Client: A loop leucine juts into the binding site on this target, biphenyl 2,3-dioxygenase from Chloroflexota, and I want to know what suits it and the surface around it.

Target sequence: MSNERVASASDIPVGEVRVVECGGRSLAVSNVDGELYAIDNRCTHDDGPLGEGKLRNGRVICPRHGAAFDAKTGRVLSLPAVRNVQAFRVTVDGDDVFIDCEAAS

Starting nanobody: QVQLQESGGGLVQAGGSLRLSCAASGTTLRIIYMGWYRQAPGKEREFVAAILDDGDTDYADSVKGRFTISRDNAKNTVYLQMNSLKPEDTAVYYCAVLLGPPGEDYALAYWGQGTQVTVSS

The two are predicted to dock like this:
């Protein structure tokens, strides 16, 4: 229900992805061309930590076996994964990043 | 029903080239991912190269600079140009695709039957 402050926006530079904690779950937060997006941190192929991977061309790439997901929507884009990850709404107020960890975006 | 038609494998001497093709048919769904994997005897299947429907590509480190993936979206066909082939490239090469049904939380994966590439020294 609540927007939780999870990070400083300045800690998530353009073109990068970071792990944040929100409501007891791990999320991967990406800075795509100056806009922040959040998806579940758990890769649907192997539970790999997506926020420890890479962000390339709007895609989060799992560090284990390279499954790619749309950073904005969580949609699966490559093998070996075949299922989407959940996306979450992000709100930025100044340098404060808020996420509604109970709602999909 | 979806069918993958692979071609272009064969026997080639080290330093030579081959071009693999894989045509997908039997679907009107968006093909969001087309790629190649390979499996040598006694080894696990490994990623080789992939291309997304926006043209973005990815390669295994072992093939970067030697292999080029491309796709023809009008023909639903993916190609793998393999140059400067080494004996270590000997494997069965598998085409793989992902289809994206609209409104679903999954993609549909299909695999080819494989084509043999043998690189002799």
């Amino acid at each position: 229900m609540s927007n939780e402050r999870v990070a400083s926006a300045s800690d998530i530079p353009v073109g990068e992805v970071r792990v944040v904690e929100c409501g007891g779950r791990s999320l991967a937060v990406s800075n795509v061309d100056g806009e922040l997006y959040a998806i579940d941190n758990r890769c649907t192929h192997d539970d790999g930590p997506l926020g420890e991977g890479k962000l390339r061309n709007g895609r989060v790439i799992c560090p284990r076996h390279g499954a790619a997901f749309d950073a904005k929507t969580g949609r699966v884009l490559s093998l070996p994964a075949v299922r989407n990850v959940q996306a979450f709404r992000v709100t930025v107020d100044g340098d404060d990043v808020f996420i509604d960890c109970e709602a999909a975006s | 029903q979806v069918q993958l038609q692979e071609s272009g494998g064969g026997l080639v001497q080290a330093g030579g080239s081959l071009r693999l093709s894989c045509a997908a048919s039997g679907t009107t769904l968006r093909i969001i991912y087309m790629g190649w994997y390979r499996q040598a005897p006694g080894k696990e299947r490994e990623f080789v190269a992939a291309i997304l429907d926006d043209g973005d590509t990815d390669y295994a480190d072992s093939v970067k600079g030697r292999f080029t993936i491309s796709r023809d979206n009008a023909k639903n066909t993916v190609y793998l140009q393999m140059n400067s082939l080494k004996p270590e490239d000997t494997a069965v090469y598998y085409c793989a695709v992902l289809l994206g049904p609209p409104g679903e939380d999954y993609a549909l994966a299909y695999w080819g039957q494989g084509t043999q590439v043998t690189v002799s020294s």

Consultant: That is the target's Leu79, numbering each chain sequentially rather than by an antibody scheme. The binder's Tyr33, Tyr37, Leu98 and Trp111 gather around it. Aspartates in CDR2 face the target's Arg56 and Arg59, while CDR3 runs along target residues Val82 to Asn84. Every structure and effect on binding here is computed, not measured. Each trial is compared with the incumbent, the best design so far.

Client: Does aspartate in place of Tyr33 enhance predicted affinity over the starting design?

Consultant: No, it is greatly diminished. This CDR1 tyrosine lies against the target's Ser78 and Leu79, and with aspartate the binder has no reliable placement. A short, charged side chain probably makes a poor cover for leucine.

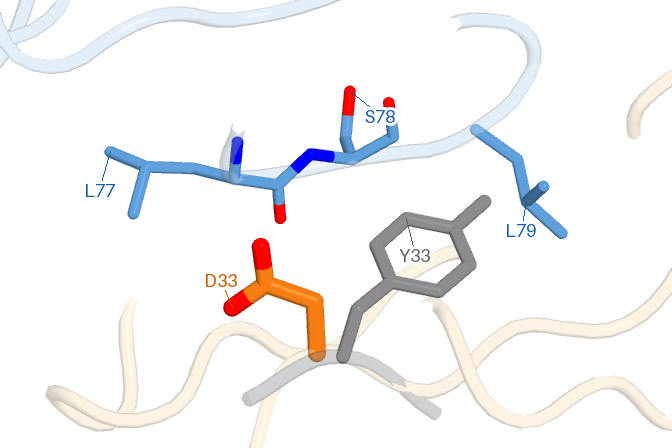
Aspartate (orange) in place of Tyr33 (gray), overlaid on the earlier pose, with target Leu77, Ser78 and Leu79 in blue. Throughout, dashed lines are the polar contacts of just the one model drawn; the text follows the consensus of the predictions, so the two can differ.

Client: Does glutamine in place of Glu104 reduce the binder's hold?

Consultant: No, the predicted hold is about the same. Either residue at this CDR3 position only grazes the target's Asn84, so the charge seems to matter little. Glu104 stays.

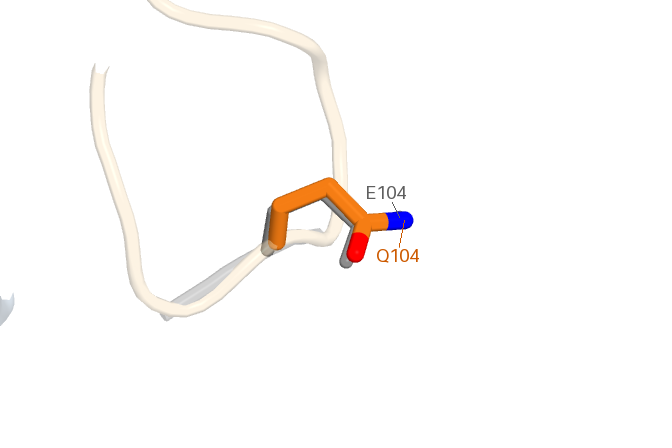
Glutamine in place of Glu104, with no target residue near enough to draw.

Client: Before I order tyrosine in place of Leu98, alanine in place of Gly100 and asparagine in place of Tyr106, does the combination hurt binding?

Consultant: Yes, predicted binding suffers badly. In the incumbent's CDR3, Leu98 rests on target Ser78 and Leu79, Gly100 brushes target Arg75, and Tyr106 leans on target Arg83. The variant has no dependable pose, and the blame cannot be divided among its mutations.

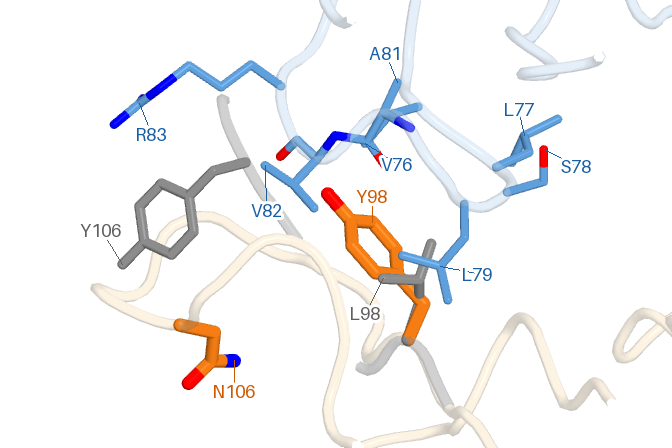
Tyrosine in place of Leu98 and asparagine in place of Tyr106, overlaid on the earlier pose near target Ser78, Leu79 and Arg83.

Client: Stronger or weaker with tyrosine in place of Leu98, methionine in place of Gly100 and valine in place of Ala107?

Consultant: Much weaker, by prediction. The binder's Ala107 normally shares a backbone hydrogen bond with target Val82, but this variant cannot be placed with confidence. Tyrosine at binder position 98 recurs and may crowd target Leu79, though it is not isolated here.

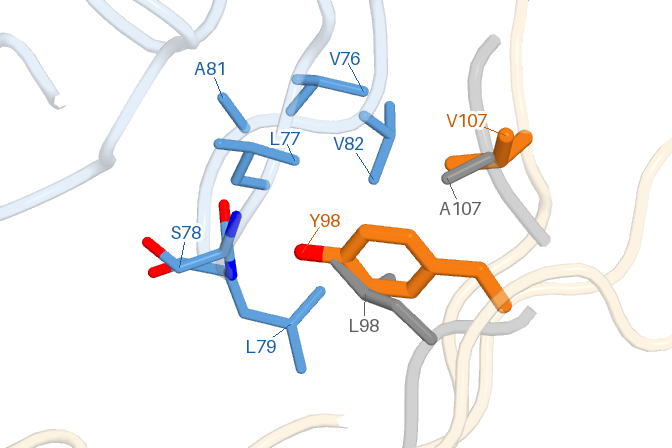
Tyrosine in place of Leu98 and valine in place of Ala107, near target Ser78, Leu79 and Val82.

Client: Does glycine in place of Ala109 enhance affinity?

Consultant: No, computed affinity falls sharply. This CDR3 alanine only skims the target's Leu79 and Val82, so contacts do not explain why the pose becomes uncertain. Glycine may leave the loop too flexible.

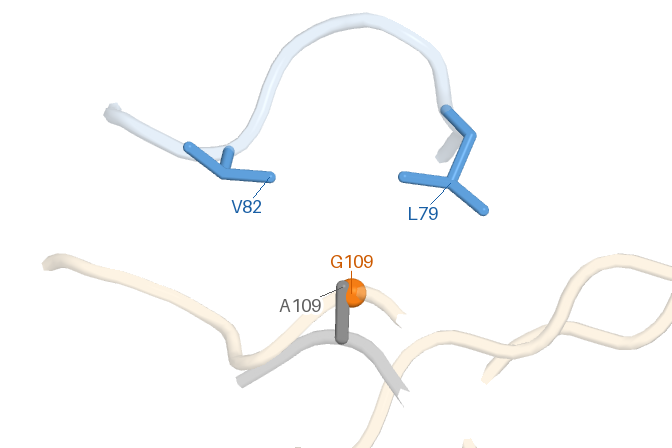
Glycine in place of Ala109, beside target Leu79 and Val82.

Client: Does proline in place of Asp105 loosen the hold?

Consultant: No, the modelled hold becomes firmer, and this is the new incumbent. The CDR3 aspartate forms a salt bridge with target Arg83 and both packing and a backbone hydrogen bond with target Asn84. Proline keeps only the backbone bond. Lost contacts cannot explain a gain, but proline's ring restricts the backbone and may steady the loop in its bound shape.

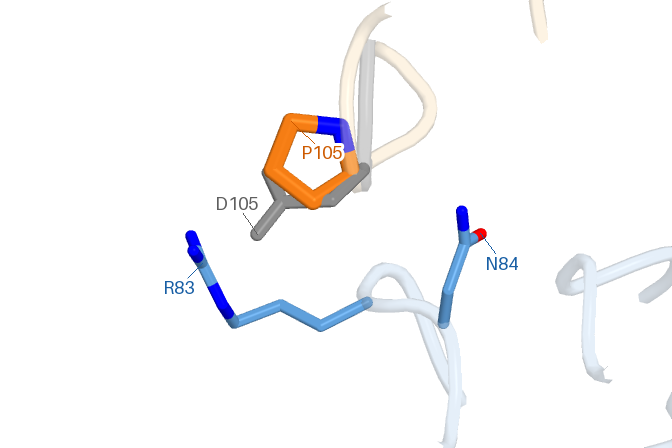
Proline in place of Asp105, beside target Arg83 and Asn84.

Client: Before ordering lysine in place of Leu52, glutamate in place of Asp58 and arginine in place of Leu98, should I expect harm?

Consultant: Yes, predicted binding suffers greatly, and the binder sits differently. In CDR2, position 52 loses its packing against target Arg59, while position 58 leaves the fringe of target Arg56 to pack and hydrogen-bond with target His45 and His65. The binder's Arg98 bonds to the backbone of target Leu79, replacing the leucine's packing. New hydrogen bonds need not mean a better interface.

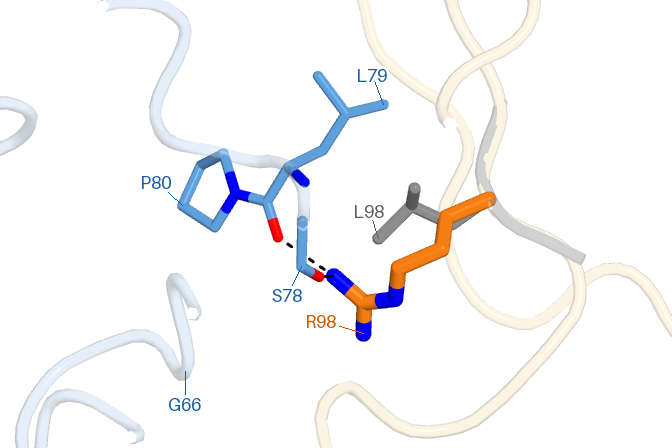
Arginine in place of Leu98, with the old binder overlaid on the new pose near target Gly66, Ser78, Leu79 and Pro80.

Client: Stronger or weaker with only lysine in place of Leu52?

Consultant: Far weaker in the prediction. Leucine lies against the target's Arg59, whereas lysine leaves no trustworthy pose. Putting a positive charge beside that arginine probably causes repulsion.

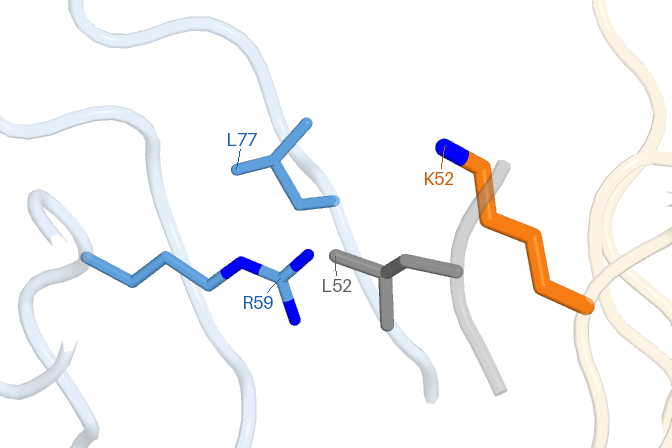
Lysine in place of Leu52, near target Arg59 and Leu77.

Client: Does arginine in place of Tyr33 improve affinity over the incumbent?

Consultant: No, predicted affinity is much diminished. The incumbent's tyrosine covers target Leu77, Ser78 and Leu79, and the arginine variant finds no convincing position. Its flexible, charged side chain seems ill suited to this largely nonpolar patch.

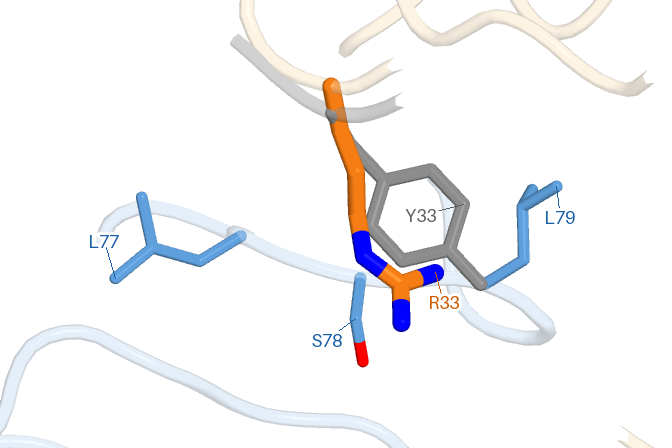
Arginine in place of Tyr33, beside target Leu77, Ser78 and Leu79.

Client: Does glutamate in place of Asp56 reduce the hold?

Consultant: Yes, the computed hold is reduced. Glutamate at this CDR2 position retains the salt bridge to target Arg59, along with the hydrogen bond and packing at target Asn57, but no longer packs against the arginine. With the charge unchanged, the extra length is the likely problem.

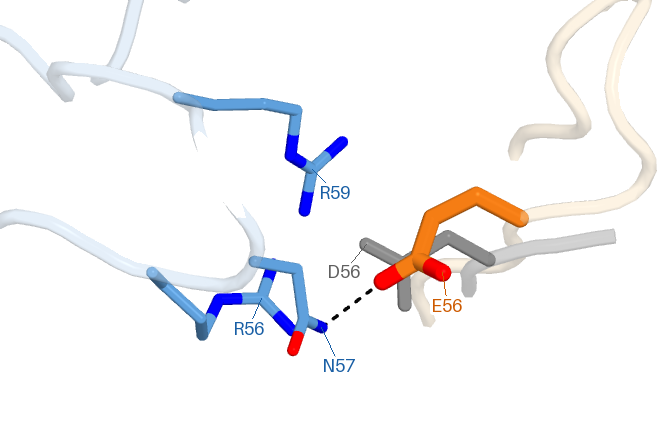
Glutamate in place of Asp56, near target Arg56, Asn57 and Arg59.

Client: Before proline in place of Tyr33 goes on the order sheet, does it hurt binding?

Consultant: Yes, the expected loss is large. Tyrosine's contact with target Leu77, Ser78 and Leu79 gives way to an uncertain pose. Proline offers much less surface and may also distort CDR1.

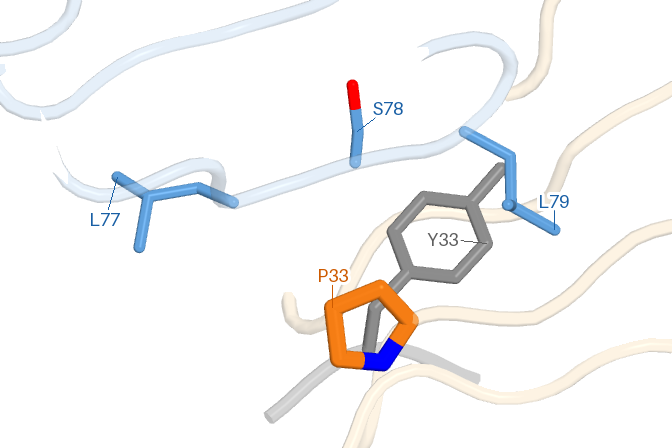
Proline in place of Tyr33, beside target Leu77, Ser78 and Leu79.

Client: Pick the word for arginine in place of Asp56, phenylalanine in place of Asp58 and tyrosine in place of Pro105: stronger or weaker?

Consultant: Weaker, by a wide predicted margin. The incumbent's Asp56 engages target Asn57 and Arg59, its Asp58 grazes target Arg56, and its Pro105 bonds to the backbone of target Asn84. No reliable pose remains. Arginine facing arginine is a plausible cause, but the other mutations may contribute.

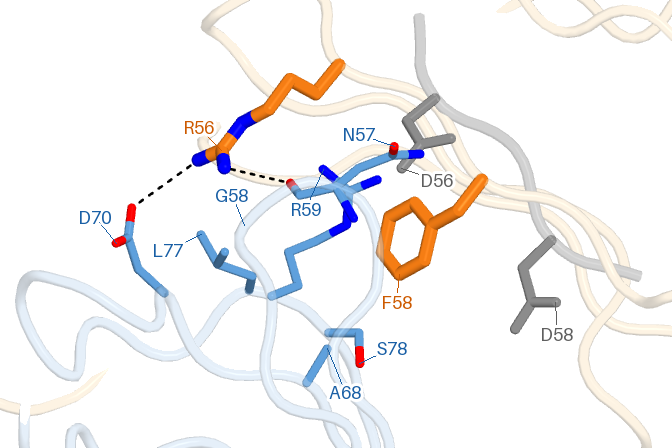
Arginine in place of Asp56 and phenylalanine in place of Asp58, near target Asn57, Arg59 and Leu77.

Client: Is affinity enhanced with isoleucine in place of Tyr33?

Consultant: No, modelled affinity drops steeply. Where tyrosine spans target Leu77, Ser78 and Leu79, isoleucine gives no settled arrangement. Hydrophobicity alone is apparently insufficient. Together with aspartate, arginine and proline, this suggests a need for tyrosine's broad ring, and perhaps its hydroxyl.

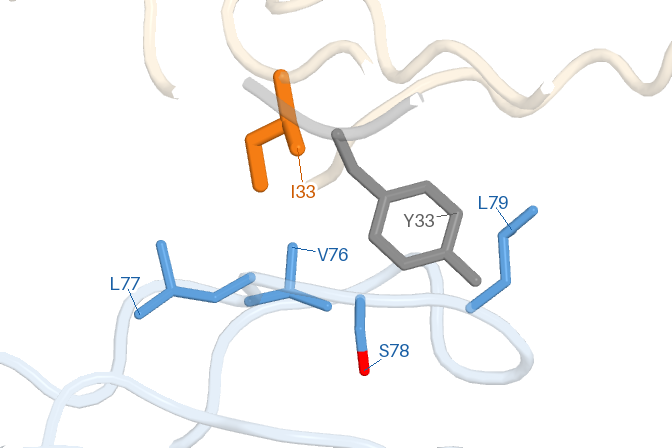
Isoleucine in place of Tyr33, beside target Val76, Leu77, Ser78 and Leu79.

Client: Does aspartate in place of Gly100 weaken the hold?

Consultant: No, the predicted hold is firmer, and Asp100 joins Pro105 in the incumbent. Glycine hardly reaches the target's Arg75, while aspartate forms a salt bridge with it. The binder's Tyr106 also gains a backbone hydrogen bond to that arginine, so CDR3 appears better anchored.

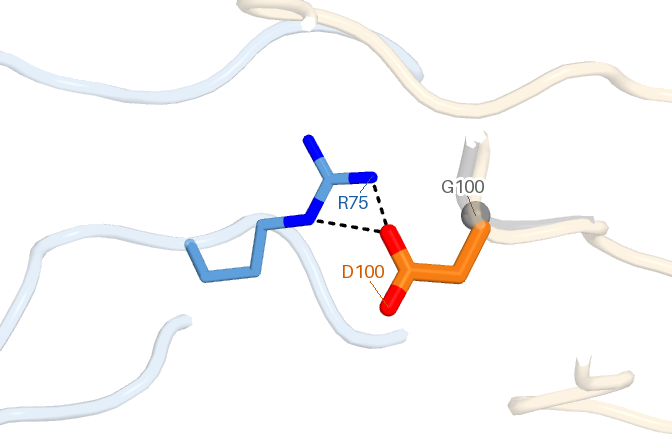
Aspartate in place of Gly100, beside target Arg75.

Client: Before I order proline in place of Ala109, does it hurt binding?

Consultant: No, it is predicted to be essentially neutral, and the incumbent stands. Alanine's faint contact with target Leu79 and Val82 becomes packing against the valine, without clear benefit. Tolerance of proline fits the idea that glycine makes this position too mobile.

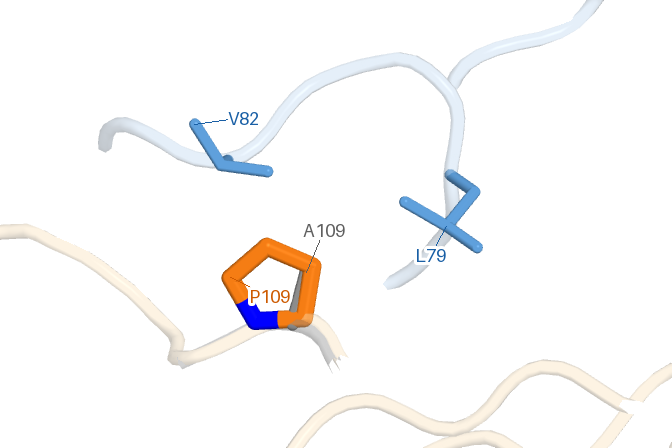
Proline in place of Ala109, beside target Leu79 and Val82.

Client: Stronger or weaker with aspartate in place of Thr57?

Consultant: Neither; computed binding is about equal, so Thr57 stays. Both residues at this CDR2 position merely brush the target's Arg56. An acid near an arginine seems to add little unless the two actually pair.

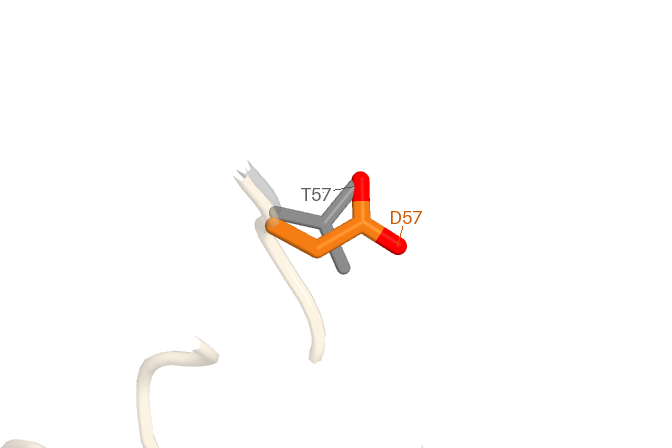
Aspartate in place of Thr57, with no target residue near enough to draw.

Client: Does serine in place of Asp54 enhance affinity?

Consultant: No, predicted affinity is comparable, and Asp54 is kept. This CDR2 position loses its salt bridge with target Arg59, while the binder's Asp56 loses one with target Arg56 and gains packing against target Asn57. Those bridges look dispensable, perhaps because Asp56 still pairs with target Arg59.

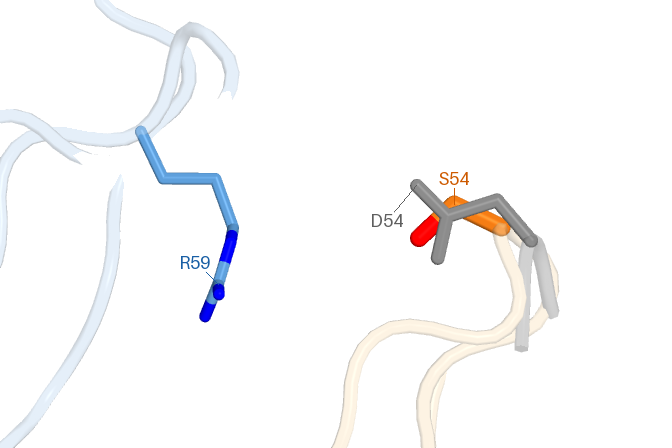
Serine in place of Asp54, beside target Arg59.

Client: Do tyrosine in place of Leu52, alanine in place of Leu99 and proline in place of Ala109 together reduce the hold?

Consultant: No, the modelled hold becomes firmer, and all three enter the incumbent. The binder's Tyr52 keeps leucine's contact with target Arg59 and extends to target Ala68, Leu77 and Ser78. In CDR3, position 99 has no lasting contact either way, and Pro109 settles against target Val82. Elsewhere, the binder's Asp58 gains a salt bridge with target Arg56, and its Trp111 stops packing against target Leu79. Since the proline alone is neutral, the broader tyrosine is the likeliest contributor, but its effect is not isolated.

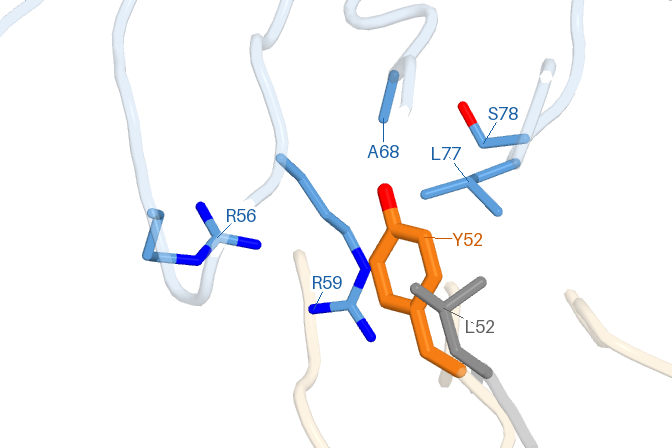
Tyrosine in place of Leu52, among target Arg56, Arg59, Ala68, Leu77 and Ser78.

Client: Before leucine in place of Asp54 goes on the order sheet, does it hurt binding?

Consultant: Yes, predicted binding suffers, so Asp54 stays. The salt bridge to target Arg59 dwindles to a glancing contact, the binder's Asp56 loses its bridge to target Arg56, and its Tyr52 loses contact with target Ala68. Serine gives up the same bridges harmlessly in the earlier incumbent, so leucine's nonpolar bulk, perhaps disturbing Tyr52, is the likelier cause.

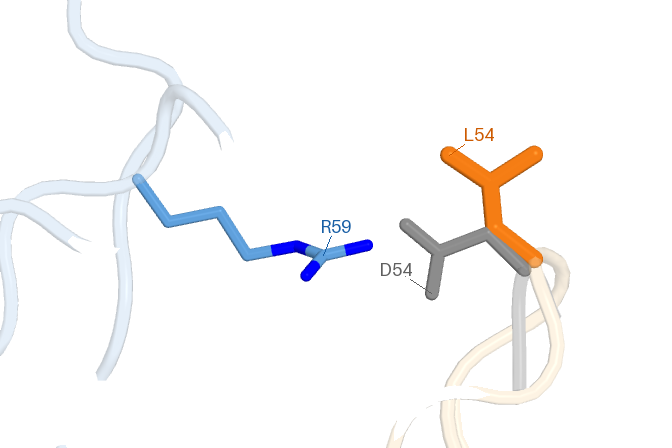
Leucine in place of Asp54, beside target Arg59.

Client: Which design is best overall?

Consultant: The incumbent carrying Tyr52, Ala99, Asp100, Pro105 and Pro109. It is predicted to bind far better than the starting nanobody, and its interface is confidently modelled.

Final sequence: QVQLQESGGGLVQAGGSLRLSCAASGTTLRIIYMGWYRQAPGKEREFVAAIYDDGDTDYADSVKGRFTISRDNAKNTVYLQMNSLKPEDTAVYYCAVLADPPGEPYALPYWGQGTQVTVSS

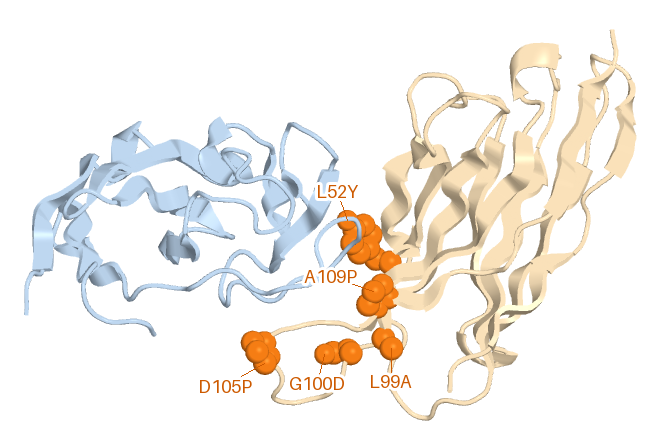
The final complex, with the target pale blue, the binder pale orange and side chains that differ from the start as orange spheres.

Client: What does this target want from a binder?

Consultant: The predictions favor aromatic and nonpolar cover over the target's Leu77, Ser78 and Leu79. The binder supplies it through Tyr33, which tolerates none of the replacements tried, along with Ile32, Tyr37, Tyr52 and Leu98.

Around that patch, they favor acids placed to pair with the target's arginines: the binder's Asp100 for target Arg75, and its Asp56, better than glutamate, for target Arg56 and Arg59. The binder's Asp54 and Asp58 add bridges, though a small polar residue can serve at 54. They also favor a restrained CDR3, with the binder's Pro105 and Ala107 making backbone bonds to target Asn84 and Val82.

On the binder, they argue against lysine at 52, leucine at 54 and glycine at 109. Arginine at 56 and tyrosine or arginine at 98 also look risky, although that evidence comes only from combined mutations.